# A nanobody against a Planctomycetota phosphoesterase

The surface covered by this nanobody lay across two helical stretches of a Planctomycetota phosphoesterase and the loops beside them. It mixed aliphatic and aromatic side chains with lysines and a few acidic residues.

Target sequence: MLIGVMSDTHDNLPKIAAALQLFAGRGVAVILHAGDYVAPFALKLLLKTGIPLVGVLGNNDGERAGLKALCATLYDPPHRLHLGGRLVLLTHDPAGLPSQPEADLIVHGHTHSACIERGEPLVVNPGEAGGWLTGTCTVGVVDLDTMQAEIADLGPQETTPI

Starting nanobody (VHH): QVQLQESGGGLVQAGGSLRLSCAASAAIRGEDVFGWYRQAPGKERAAAAAALSDGETYAADSVKGRFTISRDNAKNTVYLQMNSLKPEDTAVYYCAAVPFPDLIFGYWGQGTQVTVSS

Predicted structure:
């Protein structure tokens, strides 16, 4: 089972579209979103592709009621779920996690810095999809059968250069 | 390749109005998603308003009731009507478009400066 992992989309509609196109092209079965959507309109775009989404709220998600009204699978972090025979821990800020959390995979955001920490658990920060802070727009793809993870760059998605 | 060109920026007094235009080089479809974004000096670019493929619109809390997004498909143009302008609305305004449902690419314009004097 391939899953898409993303975080910190921060209302960037063009980069959300690029991420969704990448996930669809890879045959991603589920999207995990680690928070910071931020507005309900951006979440609406995420939901229109028909790929199931499970997410947590981030520190910039002030319109919590509006977000939860659009998507029943948005949770307060941390959130545990079972996907593809794996125990997945989804959170925004990893700083509150115990030193040895029970999970096969940890997905988080918050730092806007893409990182894969191989081991048990596998730890994936997909980076920021919105790219507003770092200038680099990224997502992750995880194969839950092999526990292999990849960071994918969204950078070449704009075709109207200055 | 789709090109977006913003226009209608300029200097305006506080309490005034401007209408920004975003002309597209290709036909605008009712299913396309559009956004207006702004970047004030020293701040991150942020969404001001959006028009979704289902016809629903969004405005950020800071501009709600003052800014209205609309489109004229005959002219391949998307508009941002900005009323009751404040000095804090001073920014470069960018148009973005996402062809939906194709989700092939998102497009940005070059930006237009809006300056609101006190």
């Amino acid at each position: 089972m391939l899953i898409g992992v993303m975080s910190d989309t921060h209302d960037n509609l063009p980069k959300i579209a690029a991420a969704l196109q990448l996930f669809a092209g890879r045959g991603v079965a589920v999207i995990l979103h680690a928070g910071d959507y931020v507005a309900p309109f951006a979440l609406k775009l995420l939901l229109k592709t028909g790929i199931p989404l499970v997410g947590v709220l981030g520190n910039n998600d002030g319109e919590r009621a509006g977000l939860k009204a659009l998507c029943a699978t948005l949770y307060d972090p941390p959130h545990r779920l079972h996907l593809g025979g794996r125990l997945v821990l989804l959170t925004h800020d990893p700083a509150g996690l115990p030193s040895q959390p029970e999970a096969d995979l940890i997905v988080h955001g918050h730092t806007h810095s893409a990182c894969i920490e191989r081991g048990e658990p596998l730890v994936v920060n997909p980076g920021e999809a919105g790219g507003w802070l770092t200038g680099t727009c990224t997502v992750g793809v995880v194969d839950l059968d092999t526990m292999q993870a990849e960071i994918a760059d969204l950078g070449p998605q704009e075709t109207t250069p200055i | 390749q789709v090109q977006l060109q913003e226009s209608g920026g300029g200097l305006v007094q506080a309490g005034g109005s401007l209408r920004l235009s975003c002309a597209a080089s290709a036909a605008i479809r009712g299913e396309d998603v559009f956004g207006w974004y702004r970047q004030a000096p020293g701040k991150e670019r942020a969404a001001a308003a959006a028009a979704l493929s289902d016809g629903e619109t969004y405005a950020a809390d800071s501009v709600k009731g003052r800014f209205t997004i609309s489109r004229d498909n005959a002219k391949n143009t998307v508009y941002l009507q900005m009323n009751s302008l404040k000095p804090e609305d001073t920014a470069v305004y960018y148009c973005a478009a996402v062809p939906f449902p194709d989700l092939i690419f998102g497009y940005w314009g070059q930006g237009t400066q809006v300056t609101v004097s006190s």

Residues were numbered sequentially along each chain, without an antibody numbering scheme. All structures and binding outcomes came from computation, and none was measured. Each mutant was made by substituting binder residues in the running best and was compared with it. The starting design could not be placed on the target with confidence.

## CDR2 and the surface around target F41

L52Q/E56L gave weaker predicted binding than the start. Neither design settled into a reliable pose, so there were no contacts to explain the difference, and the start remained the running best.

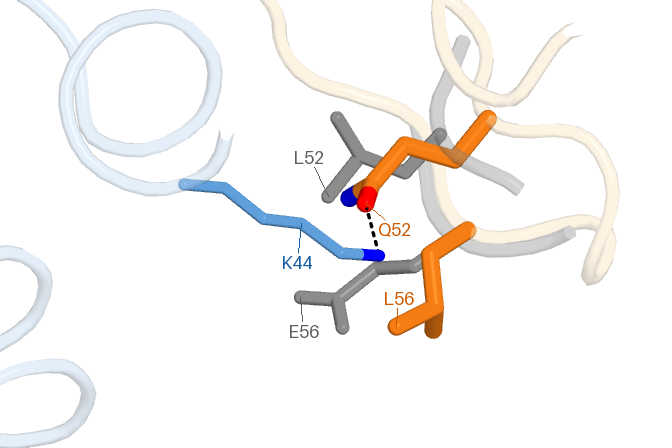
L52Q/E56L near target K44, with the old binder laid onto the new pose; in the close-ups, old side chains are gray, new ones orange and target residues blue. These views use one predicted model apiece and draw its polar contacts as dashes; the text counts only contacts that most of the models share.

Y58W raised predicted affinity and became the running best. The model now placed the binder, with W58 lying against target A39 and F41 and hydrogen bonding to target E63. The indole probably suited this spot because it offered a broad nonpolar face with a hydrogen bond donor on its edge.

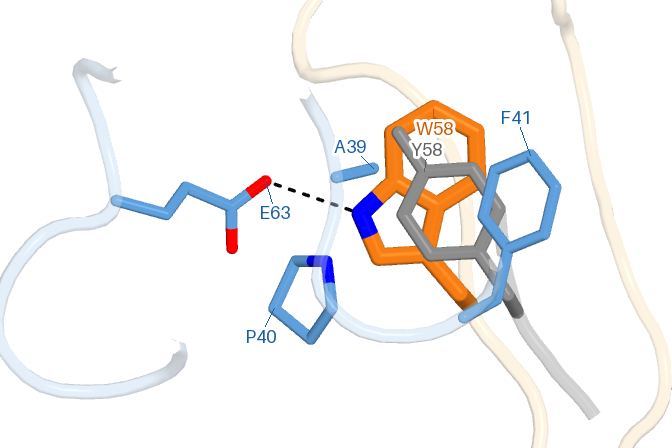
Y58W with target A39, P40, F41 and E63.

With L52I/P101R, predicted binding was much stronger, and both substitutions were carried forward. I52 touched target F41 and K44 as the leucine had, and added a backbone hydrogen bond to target K48. Binder V33, E56 and F100 gained packing on target K48, K44 and L45, respectively, while binder A47 left target D11 and binder S53 lost its hydrogen bond to target K48.

Position 101 had no lasting target contact as either proline or arginine. The branched isoleucine may have reseated CDR2, or removing the proline may have let CDR3 relax, but the two effects were not separated.

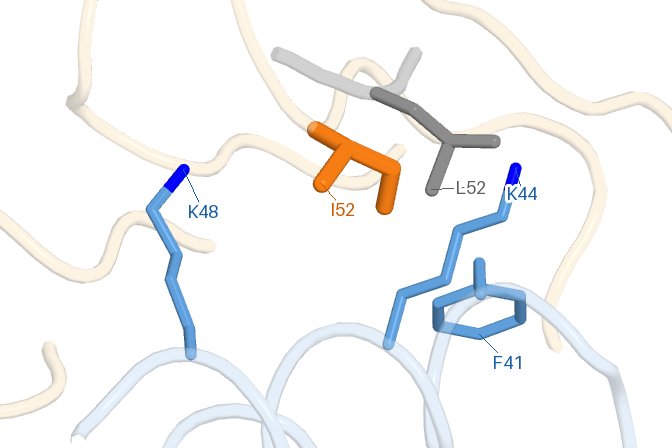
L52I with target F41, K44 and K48.

## The CDR loops along the target helices

G106Y was expected to reduce affinity sharply. The CDR3 glycine had only grazed target P14 and A17, and with tyrosine there the pose became uncertain. The light contact evidently did not mean there was useful space to fill: the loop may have needed glycine's small size or its backbone freedom.

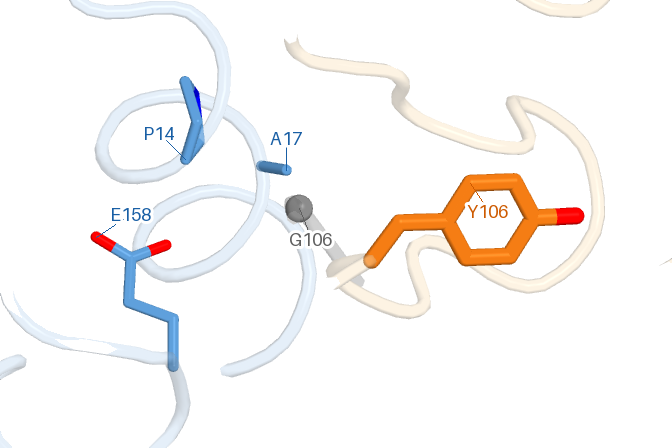
G106Y laid onto the earlier design's pose, with target P14, A17 and E158.

Predicted affinity fell steeply for F100Y/Y107T. F100 had rested on target L45, K48 and T49, whereas Y100 only brushed K48. Position 107 traded a faint touch on target P14 for packing on target E158, which binder W108 also reached. Meanwhile, binder E31 and V33 lost their hold on target K48, and binder Y37 its packing on target L13. The added hydroxyl may have fitted poorly by the nonpolar target L45, though the threonine could also have shifted the loop.

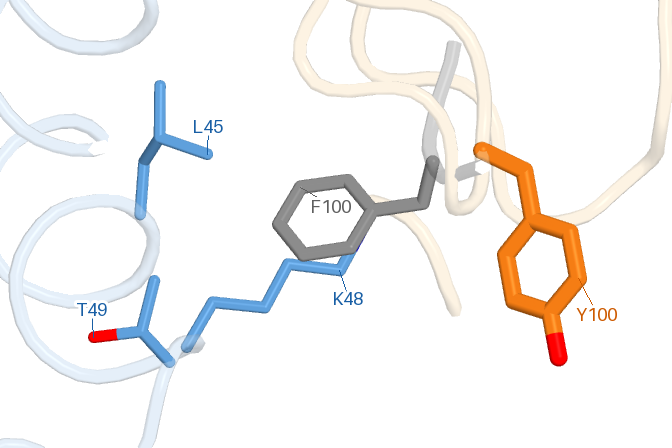
F100Y with target L45, K48 and T49.

S53G/W58Y also made predicted binding far weaker. Tyrosine still met target A39 and F41, position 53 had no persistent contact before or after, and binder E56 stopped packing on target K44. These small changes explained little of so large a drop. Undoing the earlier tryptophan gain was a plausible cause, although glycine might also have loosened CDR2.

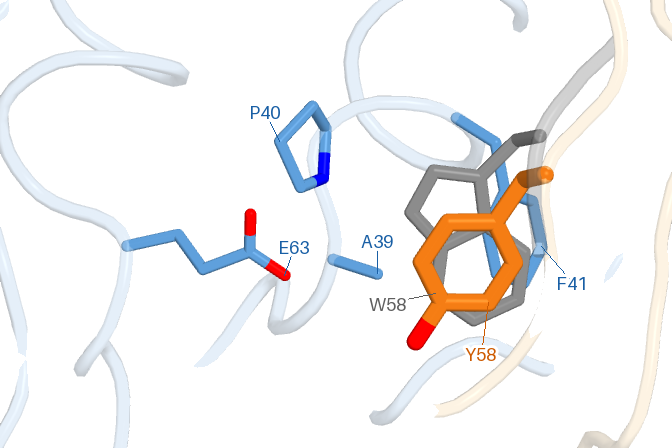
W58Y with target A39, P40, F41 and E63.

E56D/F100M was expected to enhance affinity, and it became the running best. The shorter D56 kept the salt bridge to target K44 but gave up the glutamate's packing there. M100 stayed on target L45 and K48 and let go of T49, which binder I104 picked up, while binder I52 gained packing on target K48. A flexible methionine may have allowed its neighbors to settle closer, but the gain belonged to the pair.

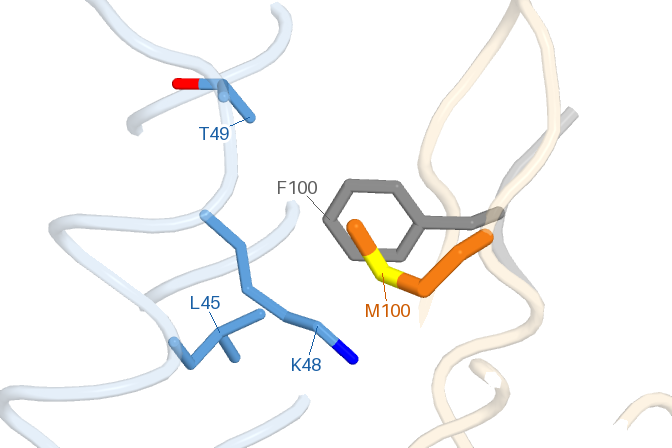
F100M with target L45, K48 and T49.

For A50S/G106S, predicted affinity dropped a long way. S50 remained against target F41, and S106 went beyond the glycine's glancing contact to pack on target P14 and hydrogen bond to its backbone. The added contacts therefore did not account for the result. Placing a hydroxyl against the phenyl ring may have been costly, as may losing the glycine.

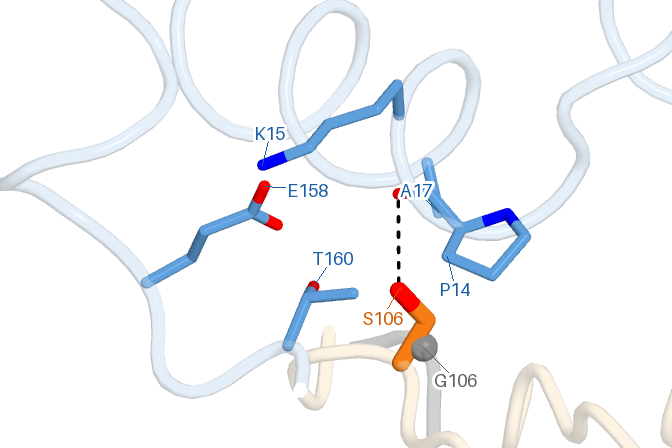
G106S with target P14, K15, A17, E158 and T160.

M100D alone left predicted binding much weaker. Aspartate formed a salt bridge with target K48, replacing methionine's packing on that lysine and on target L45. Binder I52 lost both its packing and its backbone hydrogen bond to target K48, and binder I104 came off target A17. The site seemed to need nonpolar cover for the leucine and the lysine's hydrocarbon stem more than a partner for the charge.

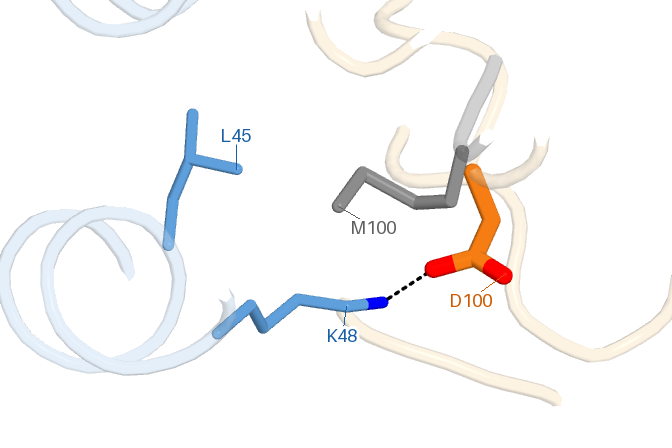
M100D with target L45 and K48.

## The patch from target L13 to Q21 and the lysine edge

G35K/G106R was expected to reduce affinity greatly. Binder G35 had just reached target L13, and G106 had skimmed target P14 and A17, but the mutant had no dependable pose. Long, charged side chains probably fitted badly next to this nonpolar patch, though either substitution might have been enough.

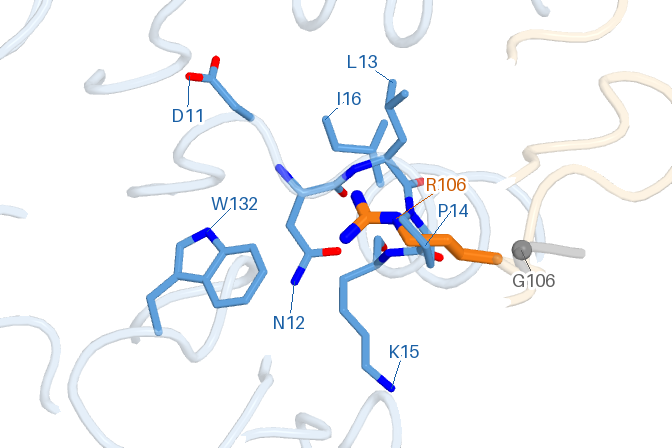
G106R laid onto the earlier design's pose, with target D11, N12, L13, P14, K15, I16 and W132.

L103I/I104L left predicted affinity about the same and was not kept. Packing by position 103 on target Q21 faded to a light touch. Position 104 moved from target A17 and T49 to target L20, retaining its backbone hydrogen bond to Q21. This part of CDR3 appeared to tolerate an exchange of similarly sized aliphatic residues, perhaps because that bond did not depend on side chain branching.

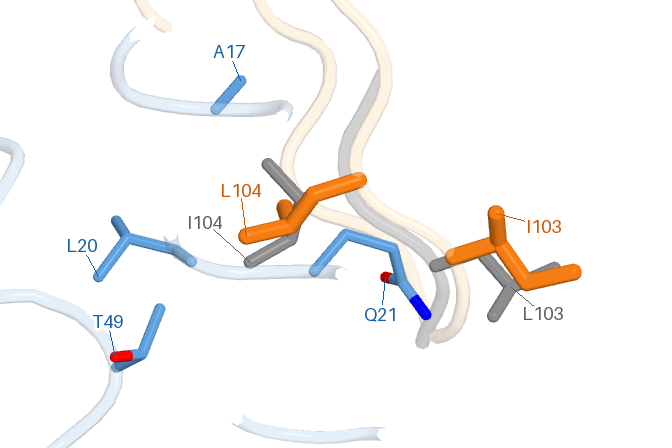
L103I/I104L with target A17, L20, Q21 and T49.

Predicted binding was weaker with D56N/L103R. The salt bridge to target K44 became a neutral hydrogen bond, and R103 scarcely met target Q21, where leucine had packed. Because a similar loss at Q21 had been tolerated in L103I/I104L, the missing negative charge was a reasonable suspect, but a cost from the arginine could not be excluded.

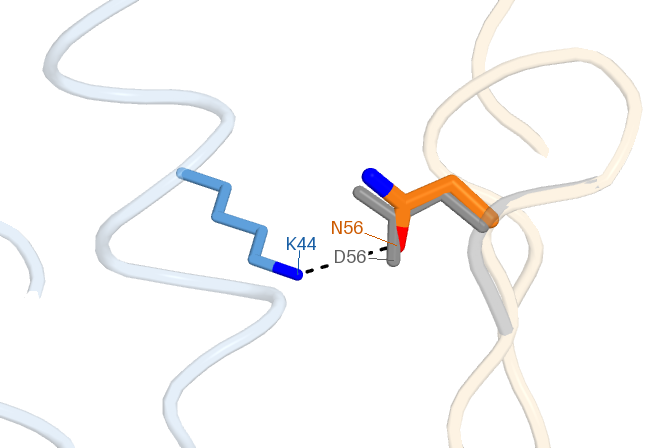
D56N with target K44.

W58I/I104M brought a large fall in predicted affinity. W58 had covered target A39 and F41, while I104 had packed on target A17 and T49 and bonded through its backbone to Q21. The mutant could not be placed reliably. Losing the broad aromatic face was consistent with the other results at position 58, although methionine's share was unknown.

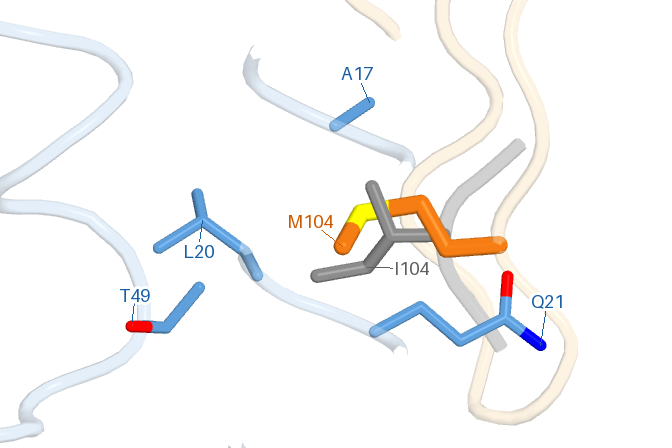
I104M with target A17, L20, Q21 and T49.

E31Q/V98L was expected to lower affinity severely. E31 had bonded through its backbone to target K48, V98 had nestled among target L13, A17 and L45, and the new pose was too uncertain to read. Glutamine could in principle have kept a backbone bond, so crowding by the larger leucine was plausible, as was the loss of a negative charge near the lysine.

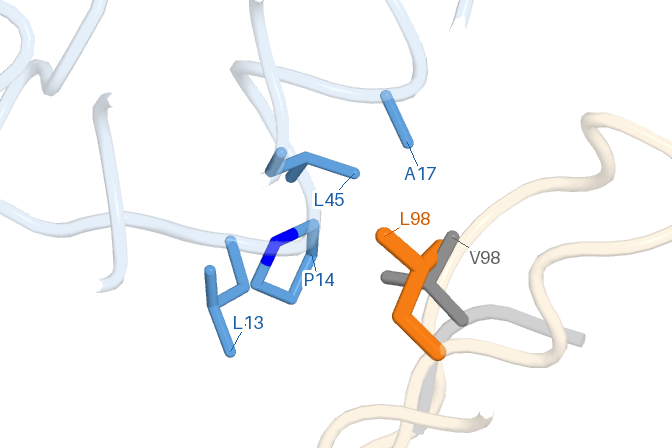
V98L with target L13, P14, A17 and L45.

Predicted binding became far weaker with G35L/D56S. The running best had a glycine just touching target L13 and an aspartate paired with target K44, while the mutant gave no trustworthy pose. Serine could not supply the charge, and leucine, although chemically suited to the nonpolar neighborhood, may have had no room.

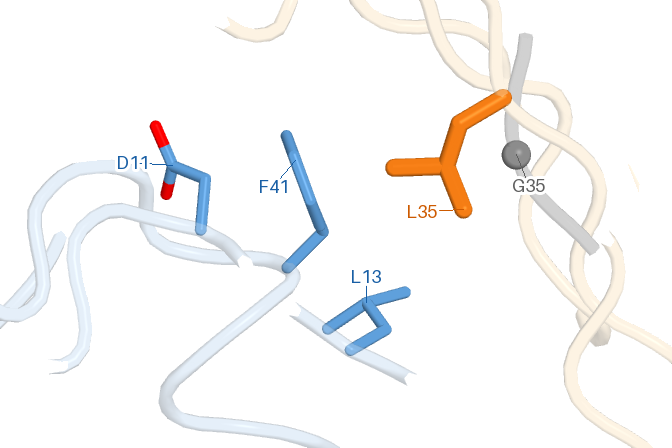
G35L with target D11, L13 and F41.

G35L/I52D likewise cut predicted affinity heavily, and no clear binding mode emerged. Besides adding bulk beside target L13, it replaced the isoleucine that had packed on target K44, L45 and K48 and made a backbone hydrogen bond to K48. Aspartate may have been a poor substitute for that nonpolar contact despite the flanking lysines, but G35L obscured its effect.

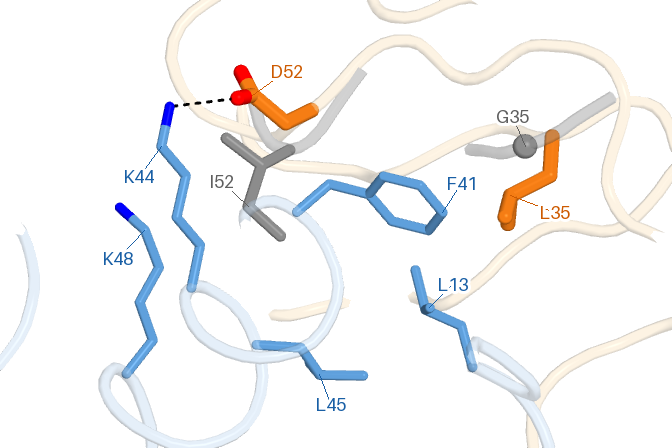
G35L/I52D with target L13, F41, K44, L45 and K48.

With G35N/D56N, predicted affinity was much lower. The light contact with target L13 and the salt bridge to target K44 gave way to an unresolved pose. The drop exceeded that of D56N/L103R, which suggested an extra cost at position 35. Charged, nonpolar and polar replacements there had all accompanied large losses, pointing to limited space, although none was tested alone.

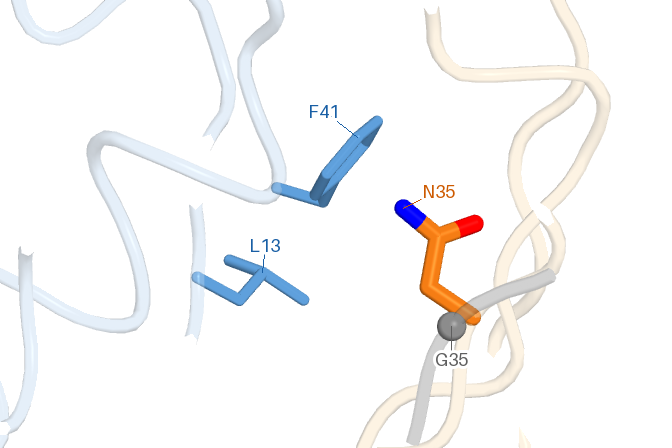
G35N with target L13 and F41.

## The assembled interface

The best design overall carried L52I/E56D/Y58W/F100M/P101R. Its predicted binding was far stronger than that of the start, and its interface was modelled with confidence.

Final sequence: QVQLQESGGGLVQAGGSLRLSCAASAAIRGEDVFGWYRQAPGKERAAAAAAISDGDTWAADSVKGRFTISRDNAKNTVYLQMNSLKPEDTAVYYCAAVPMRDLIFGYWGQGTQVTVSS

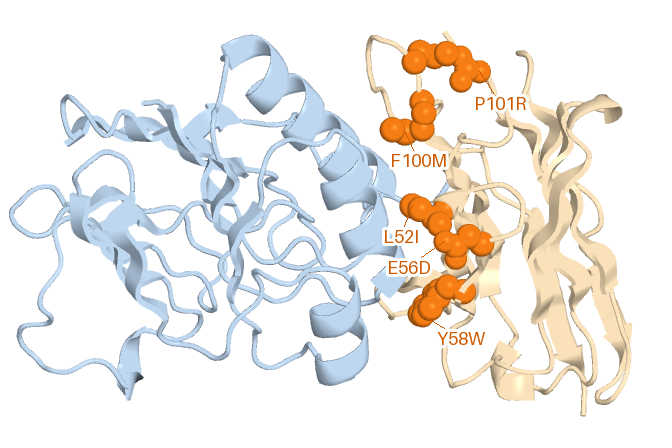
The whole final complex, with the target pale blue, the binder pale orange and side chains that differ from the start shown as orange spheres.

## What the target wants from a binder

The predictions favored nonpolar cover across the two helices. Tryptophan at binder position 58 covered target A39 and F41, with alanines at 47 and 50 also against F41. Binder I52 and M100 lay on target L45 and K48, and V98 fitted among target L13, A17 and L45. At binder positions 103 and 104, leucine and isoleucine could be swapped together with little predicted effect.

The favored polar contacts were an acid at binder position 56 facing target K44, and backbone hydrogen bonds from binder 31 and 52 to target K48 and from binder 104 to target Q21. The framework also took part, with binder Y37 at target D11 and L13 and binder E44, R45 and W108 on target W132, though these positions were never varied.

The predictions argued most directly against tyrosine at binder position 106 and aspartate at 100. Evidence from paired substitutions also favored keeping glycine at 35 and 106, and avoiding a smaller residue at 58, a larger one at 98, polar side chains at 50 and 52, or a neutral one at 56. A new salt bridge or hydrogen bond did not by itself mean stronger predicted binding, especially when it displaced nonpolar packing.